Mutations in a nanobody designed against a bacterial transcriptional repressor

The target was a transcriptional repressor from Alphaproteobacteria, or possibly one domain of it, with the sequence: MNLINLENASKKDLDIILNDCGWRQTKQRVVLLKTIFNGIDKHFSVNSIEQVLKDNGSFFSYTTLFENLNTLTDKGYLKRLTCDKRYFYDTNTSDHIHVFNEDENKIYDYEEYKIIHKDLPIPACLDLLKEYSLVINLKKK

The starting nanobody, numbered sequentially along its chain and not by an antibody scheme, was: EVQLVESGGGLVQTGDSLRLSCAASGSDSPFVLMAWFRQAPGKQRELVARVILETIKDYADFAKVRFTISRDTAKQTVYLQMSSLRPEDTAVYYCAVRQGGRDYWGQGTQVTVSS

All structures and binding changes described here were predicted by a computational model, and none was measured.

The first step introduced P30T into the binder's CDR1, and the mutation was predicted to impair binding. The proline had rested against I16 and D20 of the target, whereas the threonine variant could not be placed on the target with confidence. Proline offers a compact nonpolar ring and restricts the backbone, so threonine may have cost the loop both its fit and some rigidity. The starting design remained the reference, the best design so far and the one on which the next mutation was made.

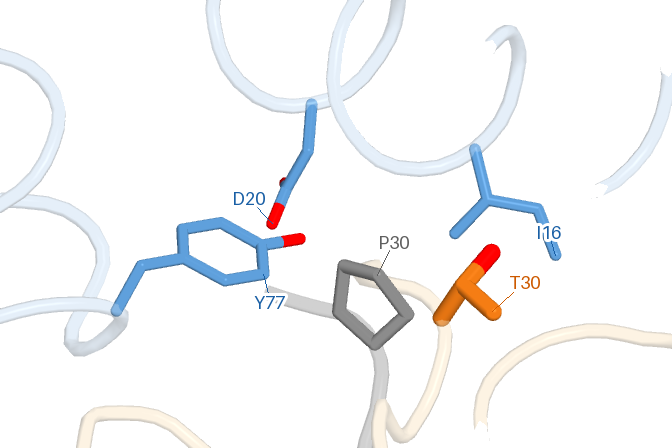
P30T, with the old side chain in gray, the new one in orange and target residues I16, D20 and Y77 in blue. The close-ups each come from a single predicted structure, whose polar contacts are dashed; some don't hold up in repeat predictions, and the text doesn't count them.

The binder with T55M, in CDR2, was a weaker predicted hit than the reference. T55 had lain against the target's D13 and hydrogen-bonded to it through both backbone and side chain. No reliable complex emerged with methionine. A threonine hydroxyl is a natural partner for an aspartate carboxylate, and the longer methionine has no equivalent donor. The threonine was retained.

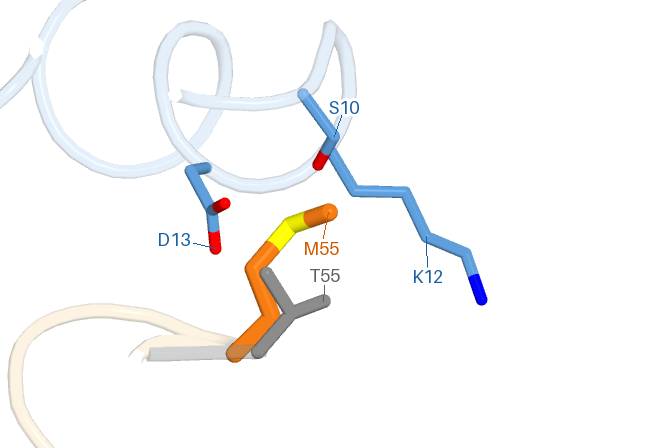
The T55M variant laid onto the earlier design's pose, with target residues S10, K12 and D13.

According to the model, G100H in CDR3 probably did not alter affinity for the target. The glycine had made no consistent contact, and the histidine only grazed the target's K75 and G76. There appeared to be room for a ring here, but so light a touch offered little in return. The mutation was not carried forward.

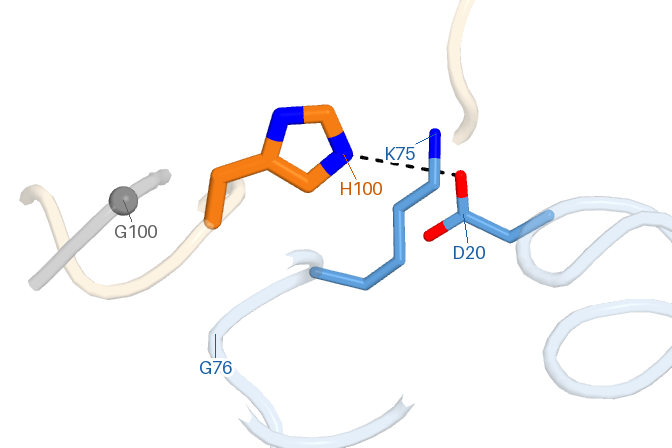
G100H, with the old binder laid onto the new pose and target residues D20, K75 and G76 shown.

With T55R, the binder was expected to hold the target more loosely. Arginine might seem a good match for the target's acidic D13, but the close hydrogen bonding of the threonine gave way to a complex that the model could not settle. Arginine carries its charge at the end of a long chain, which may be of little use when the partner already lies against the binder's backbone. The reference was unchanged.

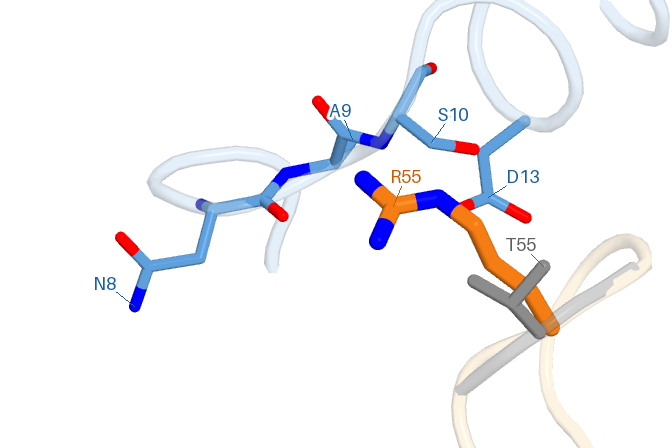
The T55R variant laid onto the earlier design's pose, with target residues N8, A9, S10 and D13.

When introduced into CDR2, I56A impaired predicted binding. The isoleucine had also leaned on the target's D13, and with alanine the binder's placement became uncertain. A lone methyl group was probably too short to reach the target from this position. The mutation was discarded.

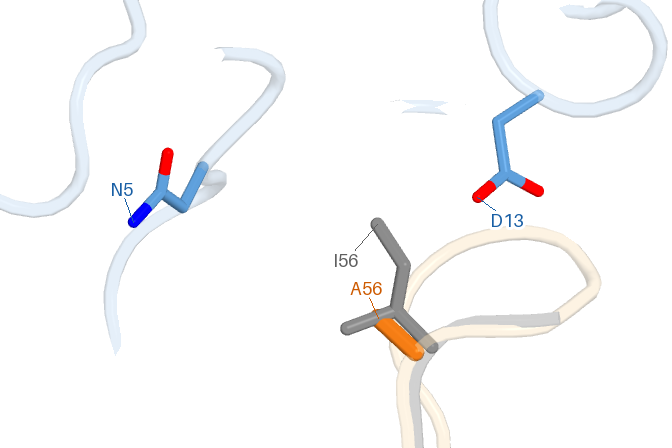
I56A, shown with target residues N5 and D13.

The binder carrying G101R, in CDR3, was comparable to the reference in the predictions. The glycine had brushed the target loop at T93, S94 and D95, while the arginine lay against the target's G76 and T93. It formed no salt bridge, and its added surface contact may have been offset by the cost of ordering a long, flexible side chain. The glycine stayed.

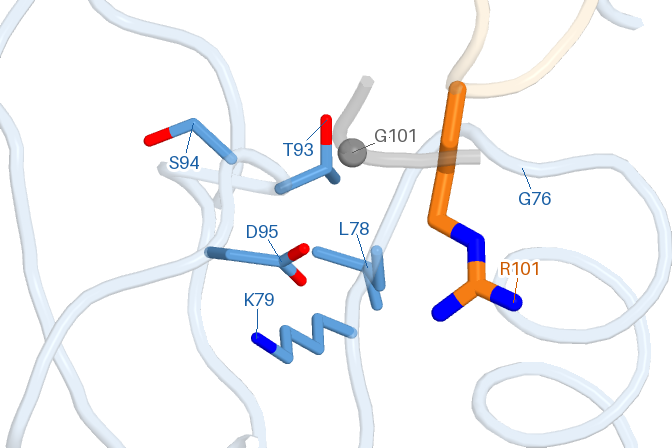
G101R, shown with target residues G76, T93, S94 and D95.

The next mutation, R98Y in CDR3, probably raised affinity for the target, according to the model. The arginine had simply rested on the target's M1. Tyrosine kept that contact and added hydrogen bonds to the target's T93 and the backbone of S94. Elsewhere, the binder's R50 gained a hydrogen bond to the target's N2. A rigid ring tipped with a hydroxyl seemed well suited to this site, since it could cover a nonpolar residue while presenting a polar group to the neighboring loop. The R98Y design became the reference.

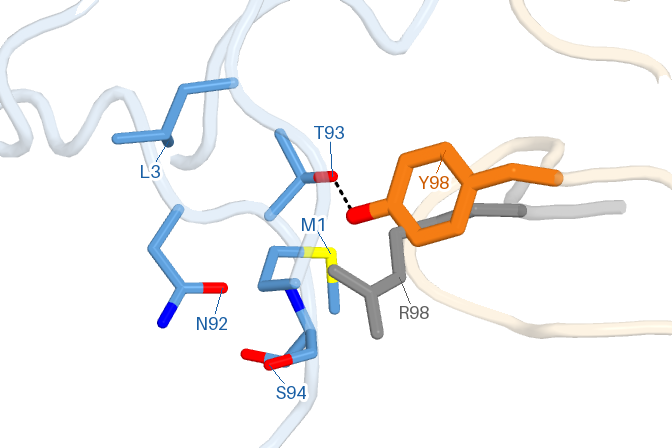
R98Y, shown with target residues M1, L3, T93 and S94.

With P30Y, the new reference was predicted to bind much more loosely. The proline's fit against the target's I16 and D20 was replaced by no dependable arrangement at all. Since both a small polar residue and a large aromatic one had fared worse here, the particular shape of proline, or its hold on the CDR1 backbone, was the likeliest explanation. P30 was kept.

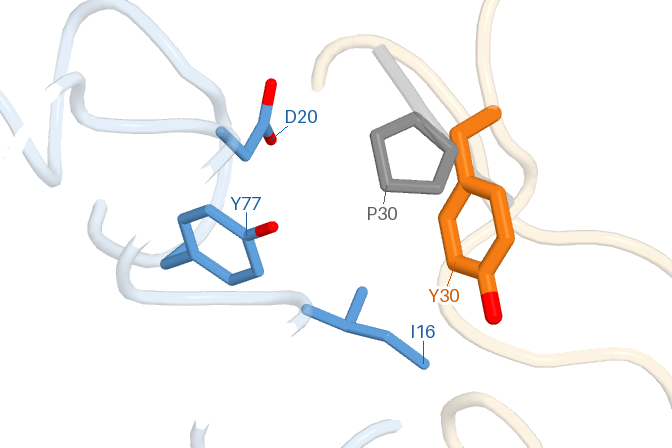
P30Y, shown with target residues I16, D20 and Y77.

Introducing L53N into CDR2 severely impaired modelled binding. The leucine had nestled against D13, I16 and I17 on a target helix, and the asparagine variant found no well-defined position. The two side chains are similar in size, which pointed to polarity as the problem. An amide set against two isoleucines gives up its hydrogen bonds to water and receives none from those side chains. The leucine was retained.

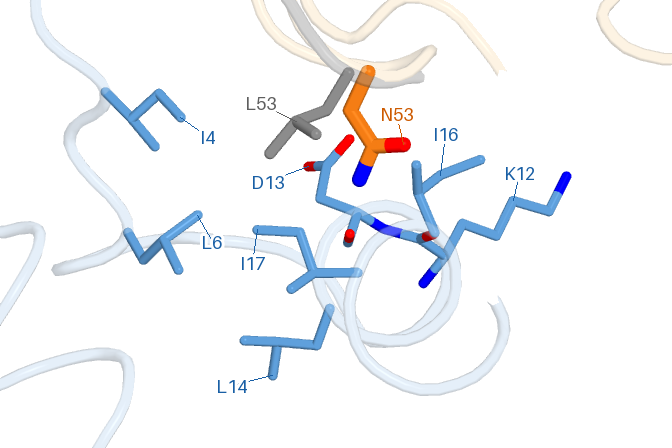
The L53N variant laid onto the earlier design's pose, with target residues D13, I16 and I17.

The binder with T55A was a far weaker predicted hit than the reference. Alanine removed the hydroxyl that had bonded to the target's D13, and the model again gave no trustworthy complex. This mutation was informative because alanine could hardly be too large and still had a backbone able to donate a hydrogen bond. Excess bulk therefore could not account for all the losses at position 55, and the threonine side chain itself appeared to matter. It stayed in place.

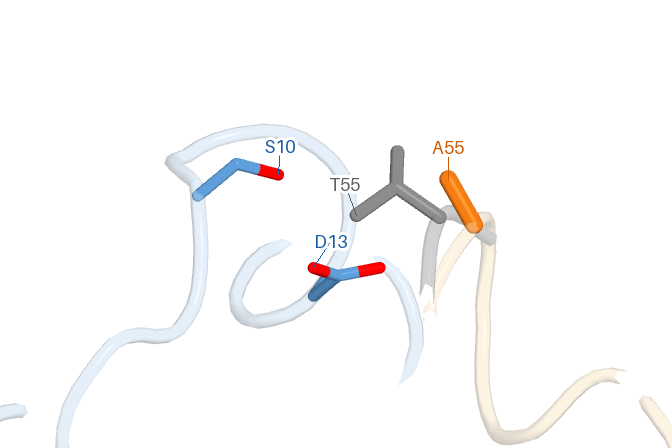
The T55A variant laid onto the earlier design's pose, with target residues S10 and D13.

T55R was then made on the reference containing Y98, where the model indicated that it probably lowered affinity. As before, the threonine's bonds to the target's D13 were exchanged for an unresolved complex. The stronger background did not rescue the arginine, which supported the view that a short hydroxyl suited this aspartate better than a distant positive charge. The mutation was again set aside.

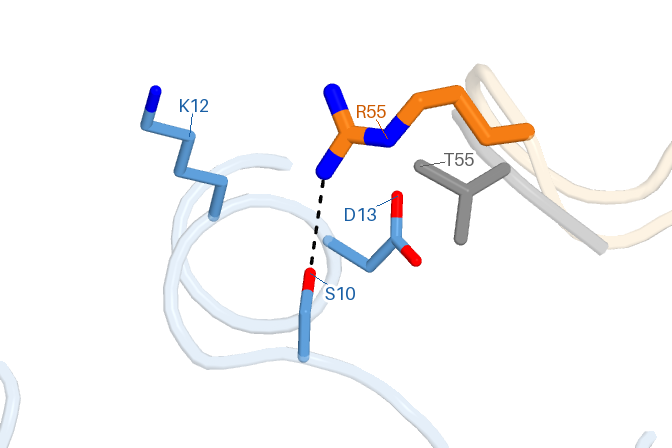
T55R, shown with target residues S10, K12 and D13.

With G100E, the binder was computed to bind more loosely than the reference. In this background the glycine lightly touched the target's G76 and T93, and the glutamate variant could not be positioned reliably. The contacts did not explain the loss. Because the bulkier histidine had been tolerated, negative charge was a more plausible cause than size, perhaps owing to the target's nearby D74 or its backbone carbonyls. The reference stood.

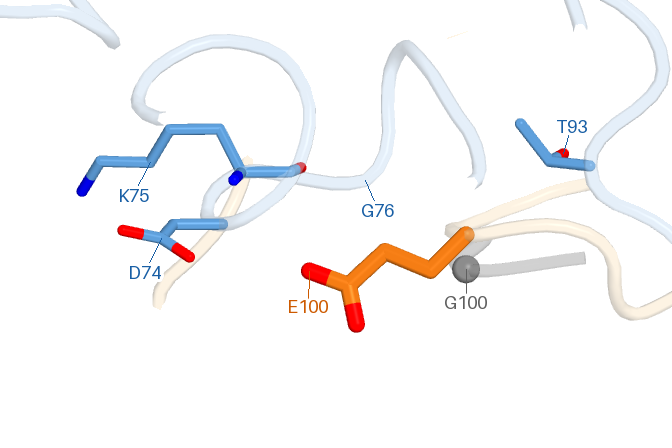
The G100E variant laid onto the earlier design's pose, with target residues D74, K75, G76 and T93.

When introduced into this binder, I56Q improved predicted binding. The isoleucine had pressed on the target's D13, whereas glutamine hydrogen-bonded to the backbone of the target's N5. The gain came despite lost packing between the binder's L33 and the target's N2, and between the binder's E54 and the target's D13. Taken with the alanine result, this suggested that position 56 needed enough length to reach the target, and that a polar tip used that reach better than a hydrocarbon did. The design with Y98 and Q56 became the reference.

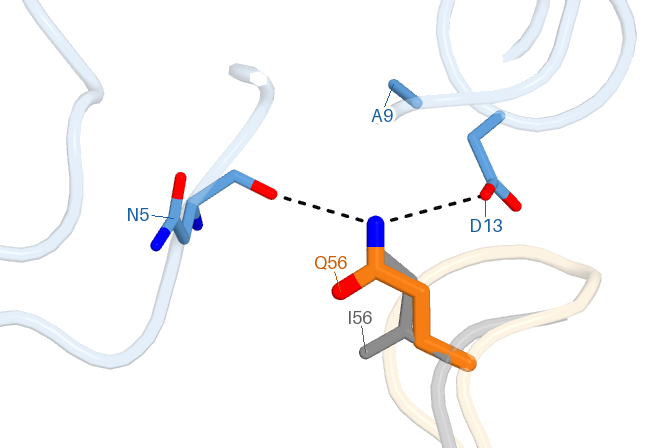
I56Q, shown with target residues N5, A9 and D13.

The binder with G100H, made on this latest reference, was a comparable hit in the model. Where glycine had only skimmed the target's G76 and T93, histidine lay on G76 and formed a hydrogen bond to the backbone of the target's K75. A new hydrogen bond need not bring a net gain, since both partners must first give up bonds to water. The mutation was not adopted at this step.

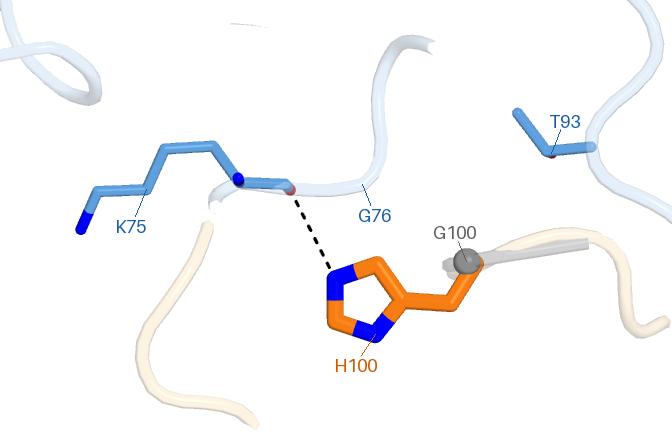
G100H, shown with target residues K75, G76 and T93.

The next step combined V32I and L33S in CDR1 with G100H in CDR3, and by the model's account the set probably boosted affinity greatly. I32 sat against the target's I4 and Y77, as valine had, but offered them a little more nonpolar surface. L33 had rested on the target's L3, and the smaller serine instead hydrogen-bonded to the target's N2. H100 lay against the target's K75 and G76, in place of the glycine's faint contact with G76 and T93.

Other binder residues adjusted as well. I52 gained packing on the target's I4, Q56 on its N5 and Y98 on its N2, while the backbone of G101 lost a hydrogen bond to the target's T93. The pattern suggested a closer fit around the target's N-terminal segment. G100H alone had made no clear difference, so the CDR1 mutations were probably involved, but their separate shares and any cooperation with the histidine could not be told apart. All three were carried into the new reference.

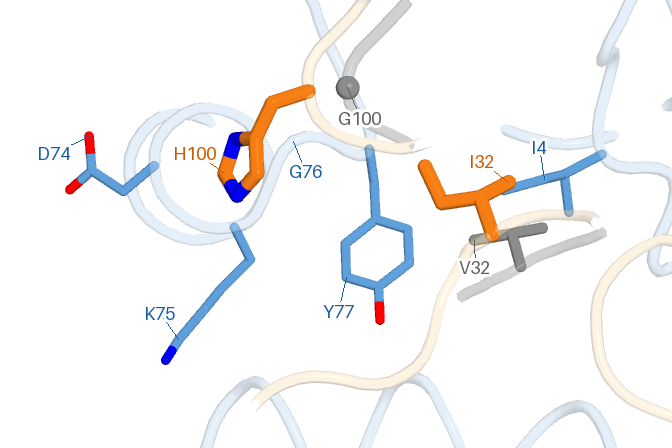
V32I and G100H, shown with target residues I4, K75, G76 and Y77.

With R50I in CDR2, the binder was predicted to grip the target far more loosely. The arginine had hydrogen-bonded to the target's N2, and isoleucine could only rest against it. The effect spread to CDR3, where Y98 lost its packing on the target's N2 and its bond to the backbone of S94, and H100 lost contact with the target's G76. The arginine's bond thus seemed to help hold the target's N-terminus in an arrangement on which other contacts depended. The mutation was rejected.

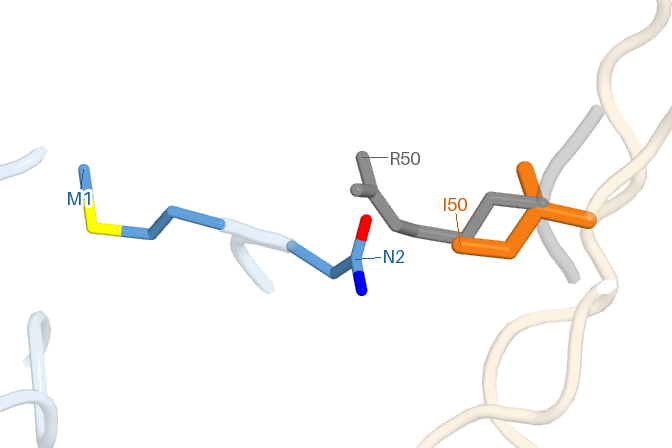
R50I, shown with target residues M1 and N2.

The best design overall carried V32I, L33S, I56Q, R98Y and G100H. It was predicted to bind far better than the starting nanobody, although its modelled interface was only moderately confident. Its sequence was: EVQLVESGGGLVQTGDSLRLSCAASGSDSPFISMAWFRQAPGKQRELVARVILETQKDYADFAKVRFTISRDTAKQTVYLQMSSLRPEDTAVYYCAVYQHGRDYWGQGTQVTVSS

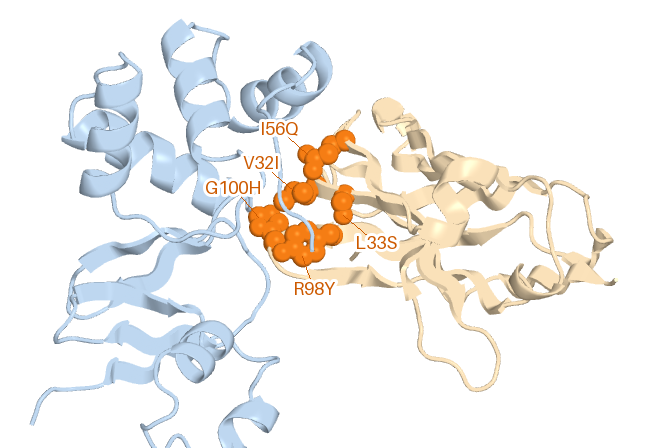
The whole final complex, with the target in pale blue, the binder in pale orange and the side chains that differ from the start as orange spheres.

On the target helix running from K12 to D20, the predictions favored compact, closely fitted side chains. The binder's P30 and the nonpolar L53 covered the target's I16, with L53 also reaching I17, and the short hydroxyl of T55 served the target's D13. The binder's S29 bonded to the target's D20, and its E54 met K12 and D13, though neither was varied. Every replacement tried at binder positions 30, 53 and 55 lowered predicted binding, including an arginine opposite the aspartate.

Along the target's N-terminal segment, the predictions favored hydrogen-bonding groups beside nonpolar packing. The binder's R50 and S33 bonded to the target's N2, its Q56 reached the backbone of N5, and its I32 and I52 covered I4, although S33 and I32 were supported only as part of a set. Tyrosine at binder position 98 linked this segment to the target's T93 and S94. Binder positions 100 and 101 were more permissive, accepting histidine and arginine respectively with no clear gain from either alone. The predictions argued against trading R50 for a nonpolar residue, shortening position 56 to alanine, or placing an acidic side chain at position 100.